# Mutating a minibinder against a folate-pathway pyrophosphokinase

The target is 2-amino-4-hydroxy-6-hydroxymethyldihydropteridine pyrophosphokinase from Planctomycetota, or possibly one domain of it.

Target sequence: MSAEKTLNTKVEAHEFVAIALGSNMGDRMELLRRALRAIIDQGVLTDIRASKVYETIAVGERAGGHFLNAVVAGRCTLAPQDVLAACMRVEQSLGRNRAREGQGGPRTIDLDVLFYGRREVRESGLILPHPRMFTRVFVLQPLADIAGDLVLPTQKDSVHFLLASLDQRAVGTCVGMLDC

Starting binder sequence: MSQVDKILALFDKFDNGEDLEIIYEDFLKLSKENPEEFDFYFKRMLKKRGVSFDEDQTGEEIIKELYKKLN

Predicted starting complex, target first:
Amino acid sequence: MSAEKTLNTKVEAHEFVAIALGSNMGDRMELLRRALRAIIDQGVLTDIRASKVYETIAVGERAGGHFLNAVVAGRCTLAPQDVLAACMRVEQSLGRNRAREGQGGPRTIDLDVLFYGRREVRESGLILPHPRMFTRVFVLQPLADIAGDLVLPTQKDSVHFLLASLDQRAVGTCVGMLDC
Amino acid sequence: MSQVDKILALFDKFDNGEDLEIIYEDFLKLSKENPEEFDFYFKRMLKKRGVSFDEDQTGEEIIKELYKKLN
């Protein structure tokens, strides 16, 4: 155990970052667990808070069957683009393994960065806070488990209040917990 | 520098208004180095940006189509 590793972590150099996880094909719960493991192993987030896992029925803009959705959040010392790159590597790794084990098809795991501290980020492929998160029950419901009182940039109301203002028919059913 | 990092950098150059022909040639080079990984990351980036494309196309084919539209 090296004291130098812990001494290079600065309080001012970290942000509270959330990542939404979704899967609609294959062993969906196992894919979410593998994605969480990869986030941890790559050092993307520490002091992780993980939501419950919710199952939702695709309605309208989300074709492709029943999703499992969760949100993880924690401390992050990576720049926003490095968080995006890490998420994309996890998606690629888990999607390629699924193709080897079975038939090809739609991507089975999505990782989307939701927010990065209090920053408004606008970079290639990364607009934060995520522009569509505030109207998505499948994002706000799990996020409320771990950050319900949070008020994000561009919003006047907390996550919990925003969730309550959406169509409650879209609320998912809790089907389990992610391991931390 | 990993392939996903190179792709992200090219999208940044595009957004900053850098020379489109050079960016196009750099995307083509990456698409040939590791087509399978490139296709995955490139298509994922296009989806994040709201750009429509035919899922059956290769990344190289999509790059050529997009470049033609921008010129």

All structures and binding effects described here were predicted by computation, not measured.

## Trial 1: S2D

The predicted effect of S2D was an improvement in binding over the starting design, the first baseline. Binder S2, in the loop before helix 1, had only grazed target R89. Aspartate formed a salt bridge with that arginine, and this pairing of opposite charges probably explained the gain. The variant became the baseline.

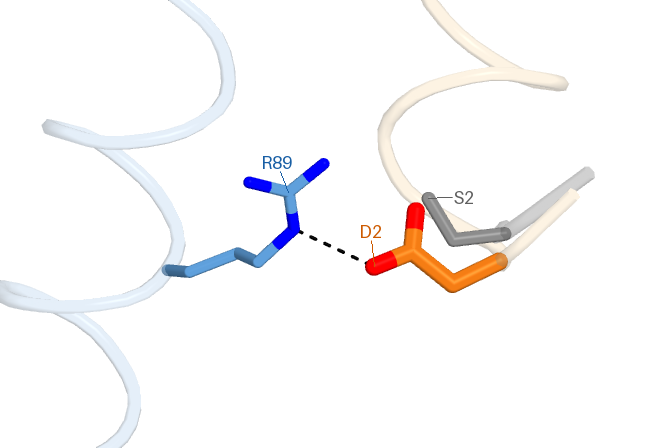
S2D beside target R89, with the old side chain gray, the new one orange and target residues blue. The close-ups each come from a single predicted structure, whose polar contacts are dashed; the text follows the consensus of the predictions, so the two can differ.

## Trial 2: F40L

F40L likely made the binder much looser than the baseline. Binder F40, on helix 3, had rested against target E91 and Q92, and with leucine the complex could not be modelled reliably. Leucine is also hydrophobic, so the loss suggested a need for the broad, flat ring. The mutation was dropped.

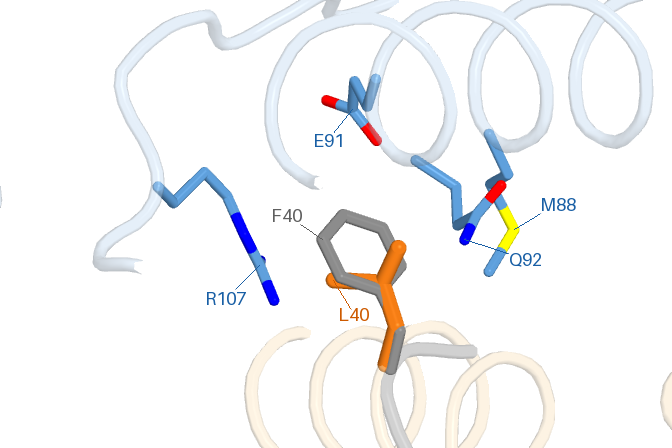
F40L laid onto the earlier pose, with target M88, E91, Q92 and R107.

## Trial 3: D5E/R44A/R49A

By the model's reckoning, D5E/R44A/R49A bound far more weakly than the baseline. No dependable pose emerged. Binder D5, on helix 1, had paired with target R89 while lying near the like-charged D82. On helix 3, R49 had only brushed target S124 and G125, whereas R44 had packed against target M88 and E91 and formed salt bridges with E91 and D112. Losing R44 was the likeliest cause, although the trial did not isolate it. None of the three was kept.

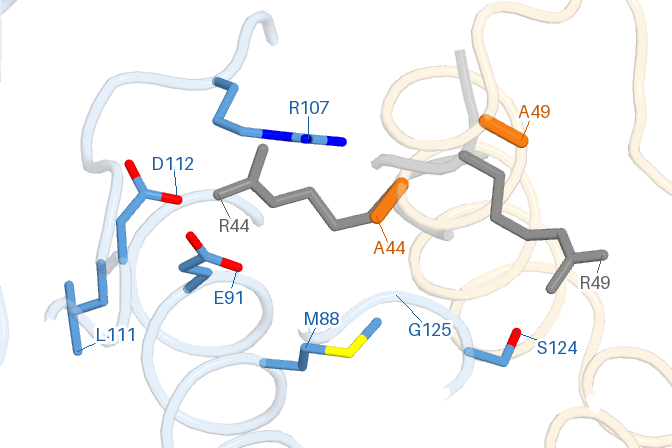
R44A and R49A laid onto the earlier pose, with target M88, E91, R107, L111, D112, S124 and G125.

## Trial 4: E36K

The computed change in binding for E36K was a decrease. Neither residue at this helix 3 position touched the target consistently, so contacts did not explain the result. Reversing the charge may have been unfavorable at a distance from target arginines such as R96. E36 stayed.

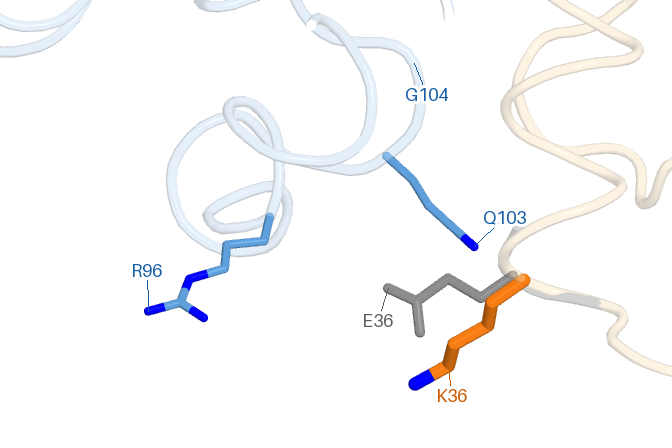
E36K with target R96, Q103 and G104.

## Trial 5: F40W

F40W was expected to weaken binding. Tryptophan kept the contacts with target E91 and Q92 and added R107. Binder L8 also reached target Q81, and binder R44 gained a salt bridge with target D110. These additions did not account for the loss, though the larger ring may have fitted less comfortably. F40 stayed.

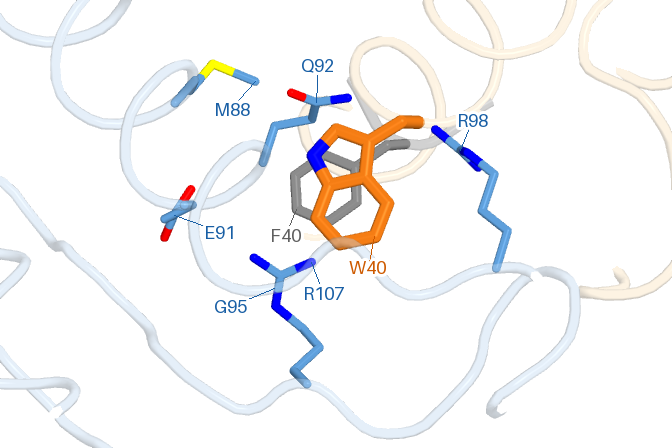
F40W with target M88, E91, Q92, G95, R98 and R107.

## Trial 6: Y41M

Judged against the baseline, Y41M reduced predicted binding. Binder Y41, on helix 3, had covered target M88, R89 and Q92, but methionine lost R89. Binder R44 also came off target M88 as binder L8 moved onto it. New salt bridges, from binder R44 to target D110 and binder K48 to target E91, apparently could not make up for the ring's coverage. Y41 stayed.

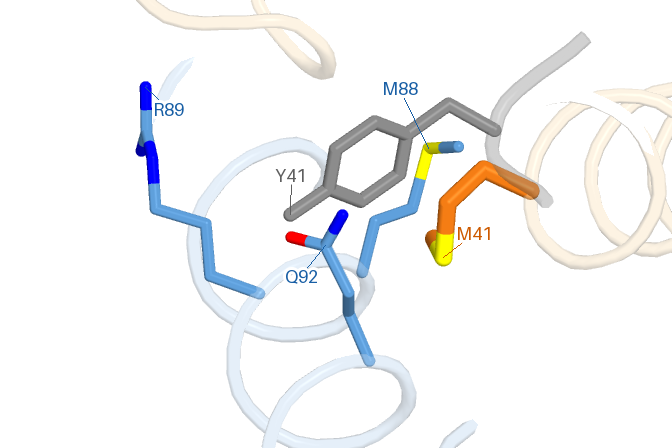
Y41M with target M88, R89 and Q92.

## Trial 7: D12L/E37V/R44L

D12L/E37V/R44L likely loosened binding greatly. The variant could not be placed on the target with confidence. Binder D12 (helix 1) had only skimmed target S124, and E37 (helix 3) target Q92 and R96. R44 was again the main suspect, since leucine cannot form its salt bridges with target E91 and D112, but the other mutations may have contributed. All were discarded.

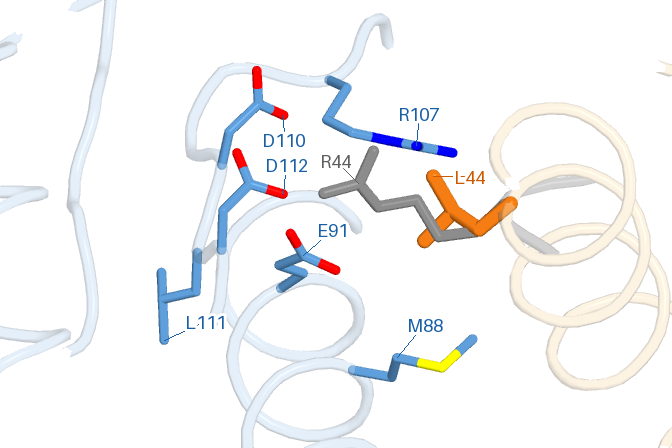
R44L laid onto the earlier pose, with target M88, E91, R107, D110, L111 and D112.

## Trial 8: F40Y

In the model, the F40Y variant was a far weaker binder than the baseline. Phenylalanine's packing against target E91 and Q92 gave way to an uncertain pose. Tyrosine adds only a hydroxyl, so the site may have had little tolerance for extra length or polarity at the ring's tip. F40 remained.

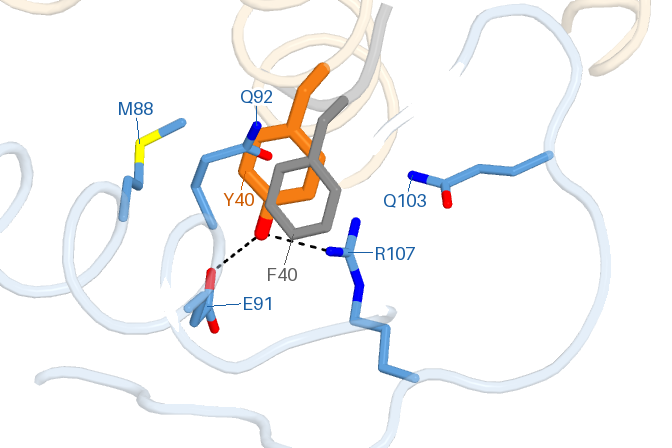
F40Y with target M88, E91, Q92, Q103 and R107.

## Trial 9: R49F

For R49F, the predicted change in binding was negligible. Phenylalanine settled against target loop residues S124 and G125, which arginine had hardly reached, and the backbone of binder F11 gained a hydrogen bond to S124. Closer contact with this loop seemed to be worth little, and the baseline stood.

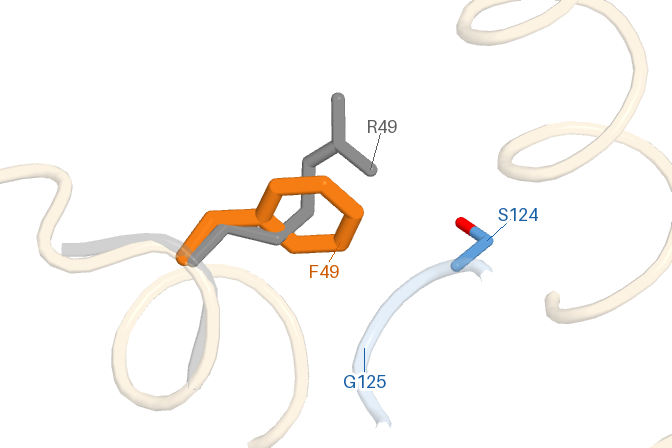
R49F with target S124 and G125.

## Trial 10: Y41I

Y41I was expected to bind less well than the baseline. Isoleucine kept target Q92 but lost M88 and R89. Binder L8 picked up target M88, binder E37 hydrogen-bonded to Q92, and binder R44 packed against target D110. As with methionine, a smaller side chain apparently could not span the helical surface that tyrosine covered. It was not kept.

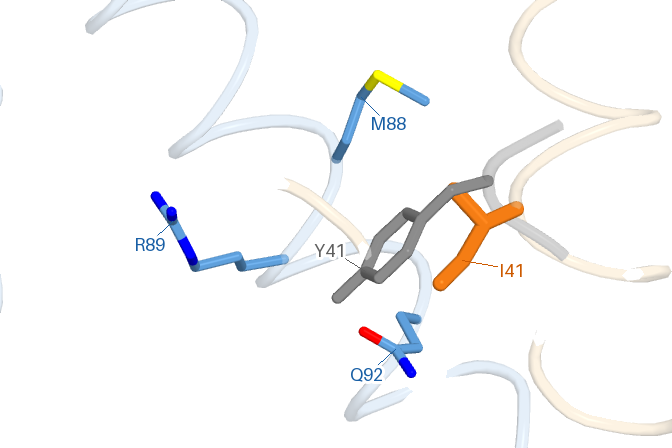
Y41I with target M88, R89 and Q92.

## Trial 11: K47E

The modelled effect of K47E on binding was a large improvement. Binder K47, on helix 3, had no lasting contact in the baseline, and in the starting design it had sat near the similarly charged target R107. Glutamate formed a salt bridge with R107, and the backbone of binder F11 hydrogen-bonded to target S124. Turning a possible repulsion into an attraction was the probable source of the gain. The new baseline carried S2D/K47E.

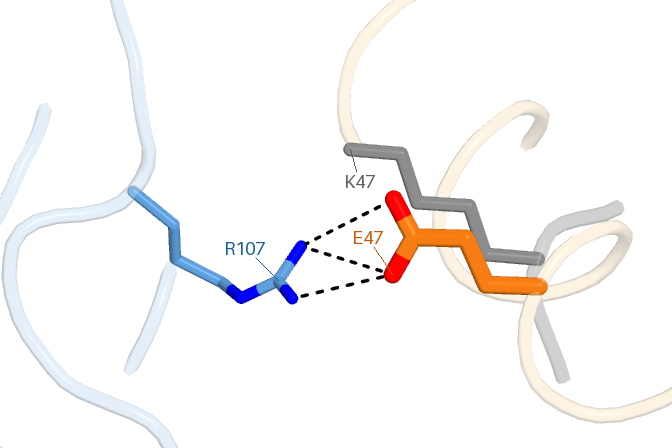
K47E with target R107.

## Trial 12: Q3M/R49V/T58S

Q3M/R49V/T58S likely made the binder tighter than the baseline. Binder positions 3 (helix 1) and 58 (a loop) had no consistent target contact before or after, and V49 brushed target S124 and G125 as arginine had. The F11 hydrogen bond disappeared, as did the packing of binder M45 against those two target residues. The contacts offered no explanation, and no single mutation could be credited. All three joined the baseline.

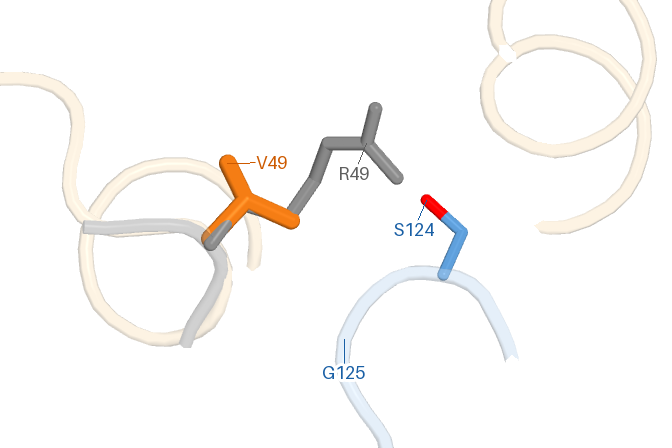
R49V with target S124 and G125.

## Trial 13: K48W

By the model's estimate, K48W was a much weaker binder than the baseline. Binder K48, on helix 3, had lain against target L84, M88 and G125 while forming a salt bridge with D112. Tryptophan touched target L84, D112, V113, L126 and H130 and made a backbone hydrogen bond with R132, but the salt bridge was gone. Binder D15 and V49 gained contacts with target S124 and G125 respectively, while binder L8 lost target L84. Extra bulk apparently could not replace a positive partner for D112, and K48 stayed.

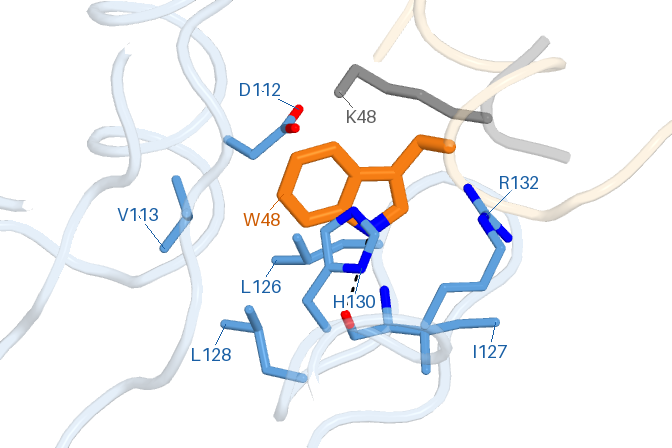
K48W with target D112, V113, L126, I127, L128, H130 and R132.

## Trial 14: V4A

The computed binding of V4A was about that of the baseline. Binder V4, on helix 1, had packed against target A85, M88 and R89, whereas alanine only grazed A85 and R89. Binder L8 took up contact with M88, perhaps compensating, and the F11 hydrogen bond to target S124 returned. V4 was retained.

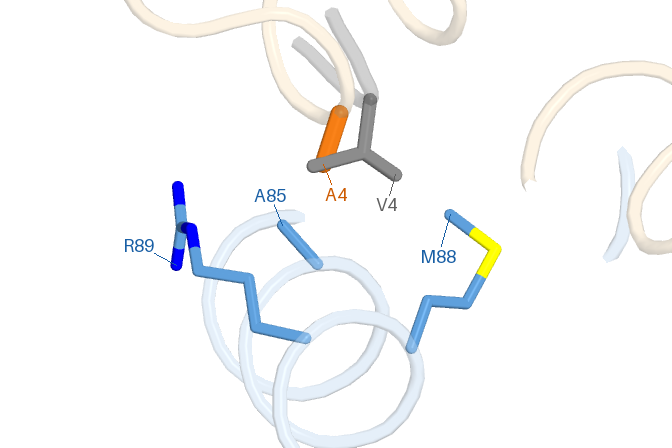
V4A with target A85, M88 and R89.

## Trial 15: F40Y

Made on the updated baseline, F40Y was expected to weaken binding. F40 now rested against target E91, Q92 and R107. Tyrosine adopted a definite pose this time, hydrogen-bonding to target E91 and packing against E91, Q92, R96 and R98, but it lost R107. The loss was milder than in trial 8, yet again suggested that the hydroxyl was poorly accommodated. F40 stayed.

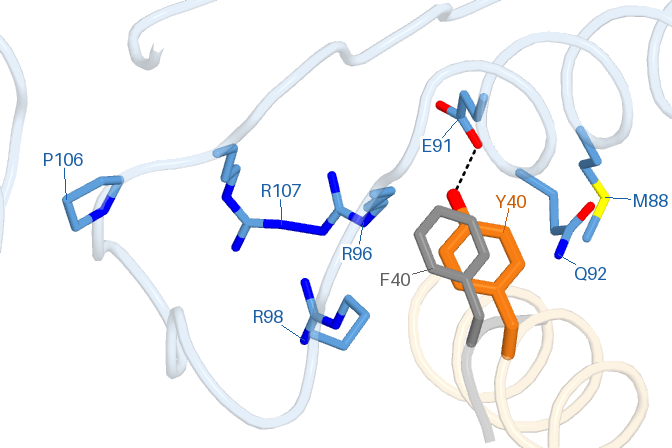
F40Y with target M88, E91, Q92, R96, R98, P106 and R107.

## Trial 16: F40S/M45N/K48Y

F40S/M45N/K48Y brought a large reduction in predicted binding. The model found no reliable arrangement for the complex. These helix 3 mutations removed the ring against target E91, Q92 and R107, the methionine against target M88, and the charge paired with target D112. Earlier trials made F40 and K48 plausible causes, but their shares could not be separated from that of M45. None was kept.

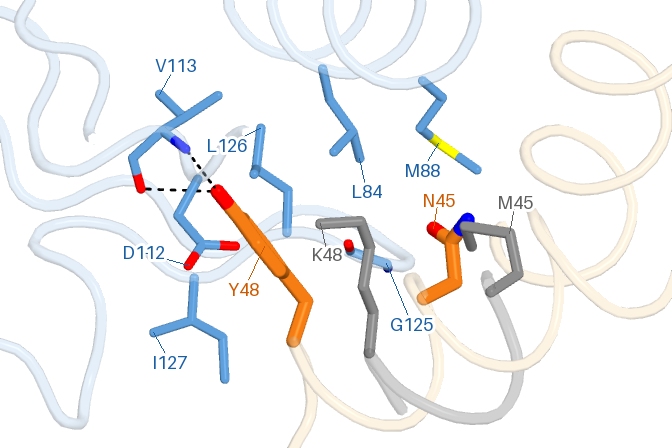
K48Y and M45N laid out with target L84, M88, D112, V113, G125, L126 and I127.

## Trial 17: F40I

F40I likely made the binder far looser than the baseline. Isoleucine kept only target Q92, losing E91 and R107, and the binder shifted on the target. Together with the leucine result, this suggested that the flat ring helped seat helix 3 in a way branched aliphatic side chains could not. The mutation was dropped.

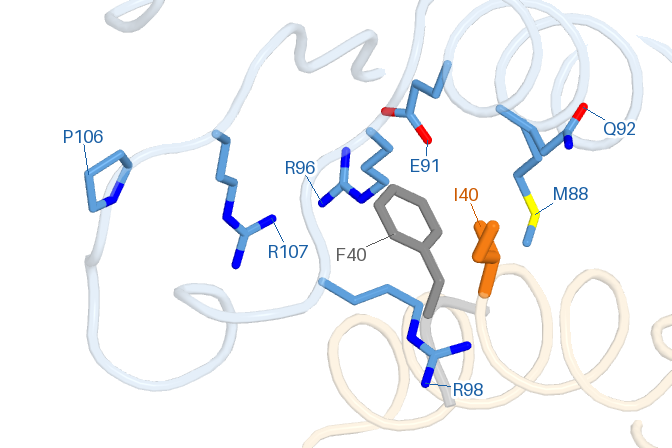
F40I with target M88, E91, Q92, R96, R98, P106 and R107.

## Trial 18: D5E

By the model's reckoning, D5E bound about as well as the baseline. Both acids formed a salt bridge with target R89, so side-chain length seemed to matter little here. This also made D5E an unlikely cause of the loss in trial 3. D5 was retained.

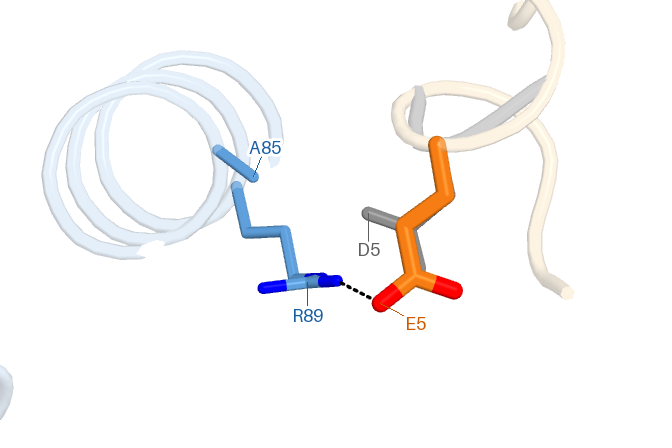
D5E with target A85 and R89.

## The final design

The best design was the baseline set in trial 12, carrying S2D/Q3M/K47E/R49V/T58S. It had a confidently modelled interface and was predicted to bind far better than the starting design.

Final binder sequence: MDMVDKILALFDKFDNGEDLEIIYEDFLKLSKENPEEFDFYFKRMLEKVGVSFDEDQSGEEIIKELYKKLN

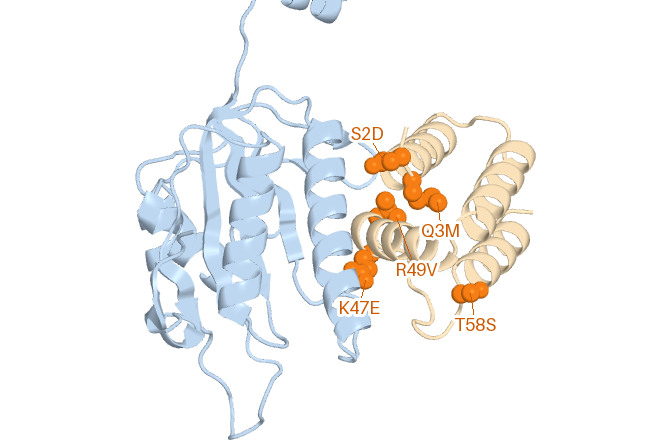
The final complex, with the target pale blue, the binder pale orange and side chains that differ from the start as orange spheres.

## What this target wants from a binder

The predictions favored close packing on the target helix that bears L84, A85, M88, R89, E91 and Q92. Binder helix 3 supplied two important rings: phenylalanine at 40, which outperformed leucine, isoleucine, tryptophan and tyrosine, and tyrosine at 41, which outperformed methionine and isoleucine. Binder V4, L8 and M45 added hydrophobic contact, although position 4 tolerated alanine.

Around that packing, the predictions favored complementary charges. Acids at binder positions 2 and 5 paired with target R89, and glutamate at 47 with target R107. Binder K48 paired with target D112, and R44 with both E91 and D112, though R44 was only ever replaced alongside other mutations.

The changes to avoid, on these predictions, were replacing either ring, removing the positive charges at binder positions 44 and 48, and placing lysine at 36 or 47. Extra contact with the target's S124 and G125 loop brought no evident benefit, and a side chain that touched more of the target did not necessarily improve predicted binding.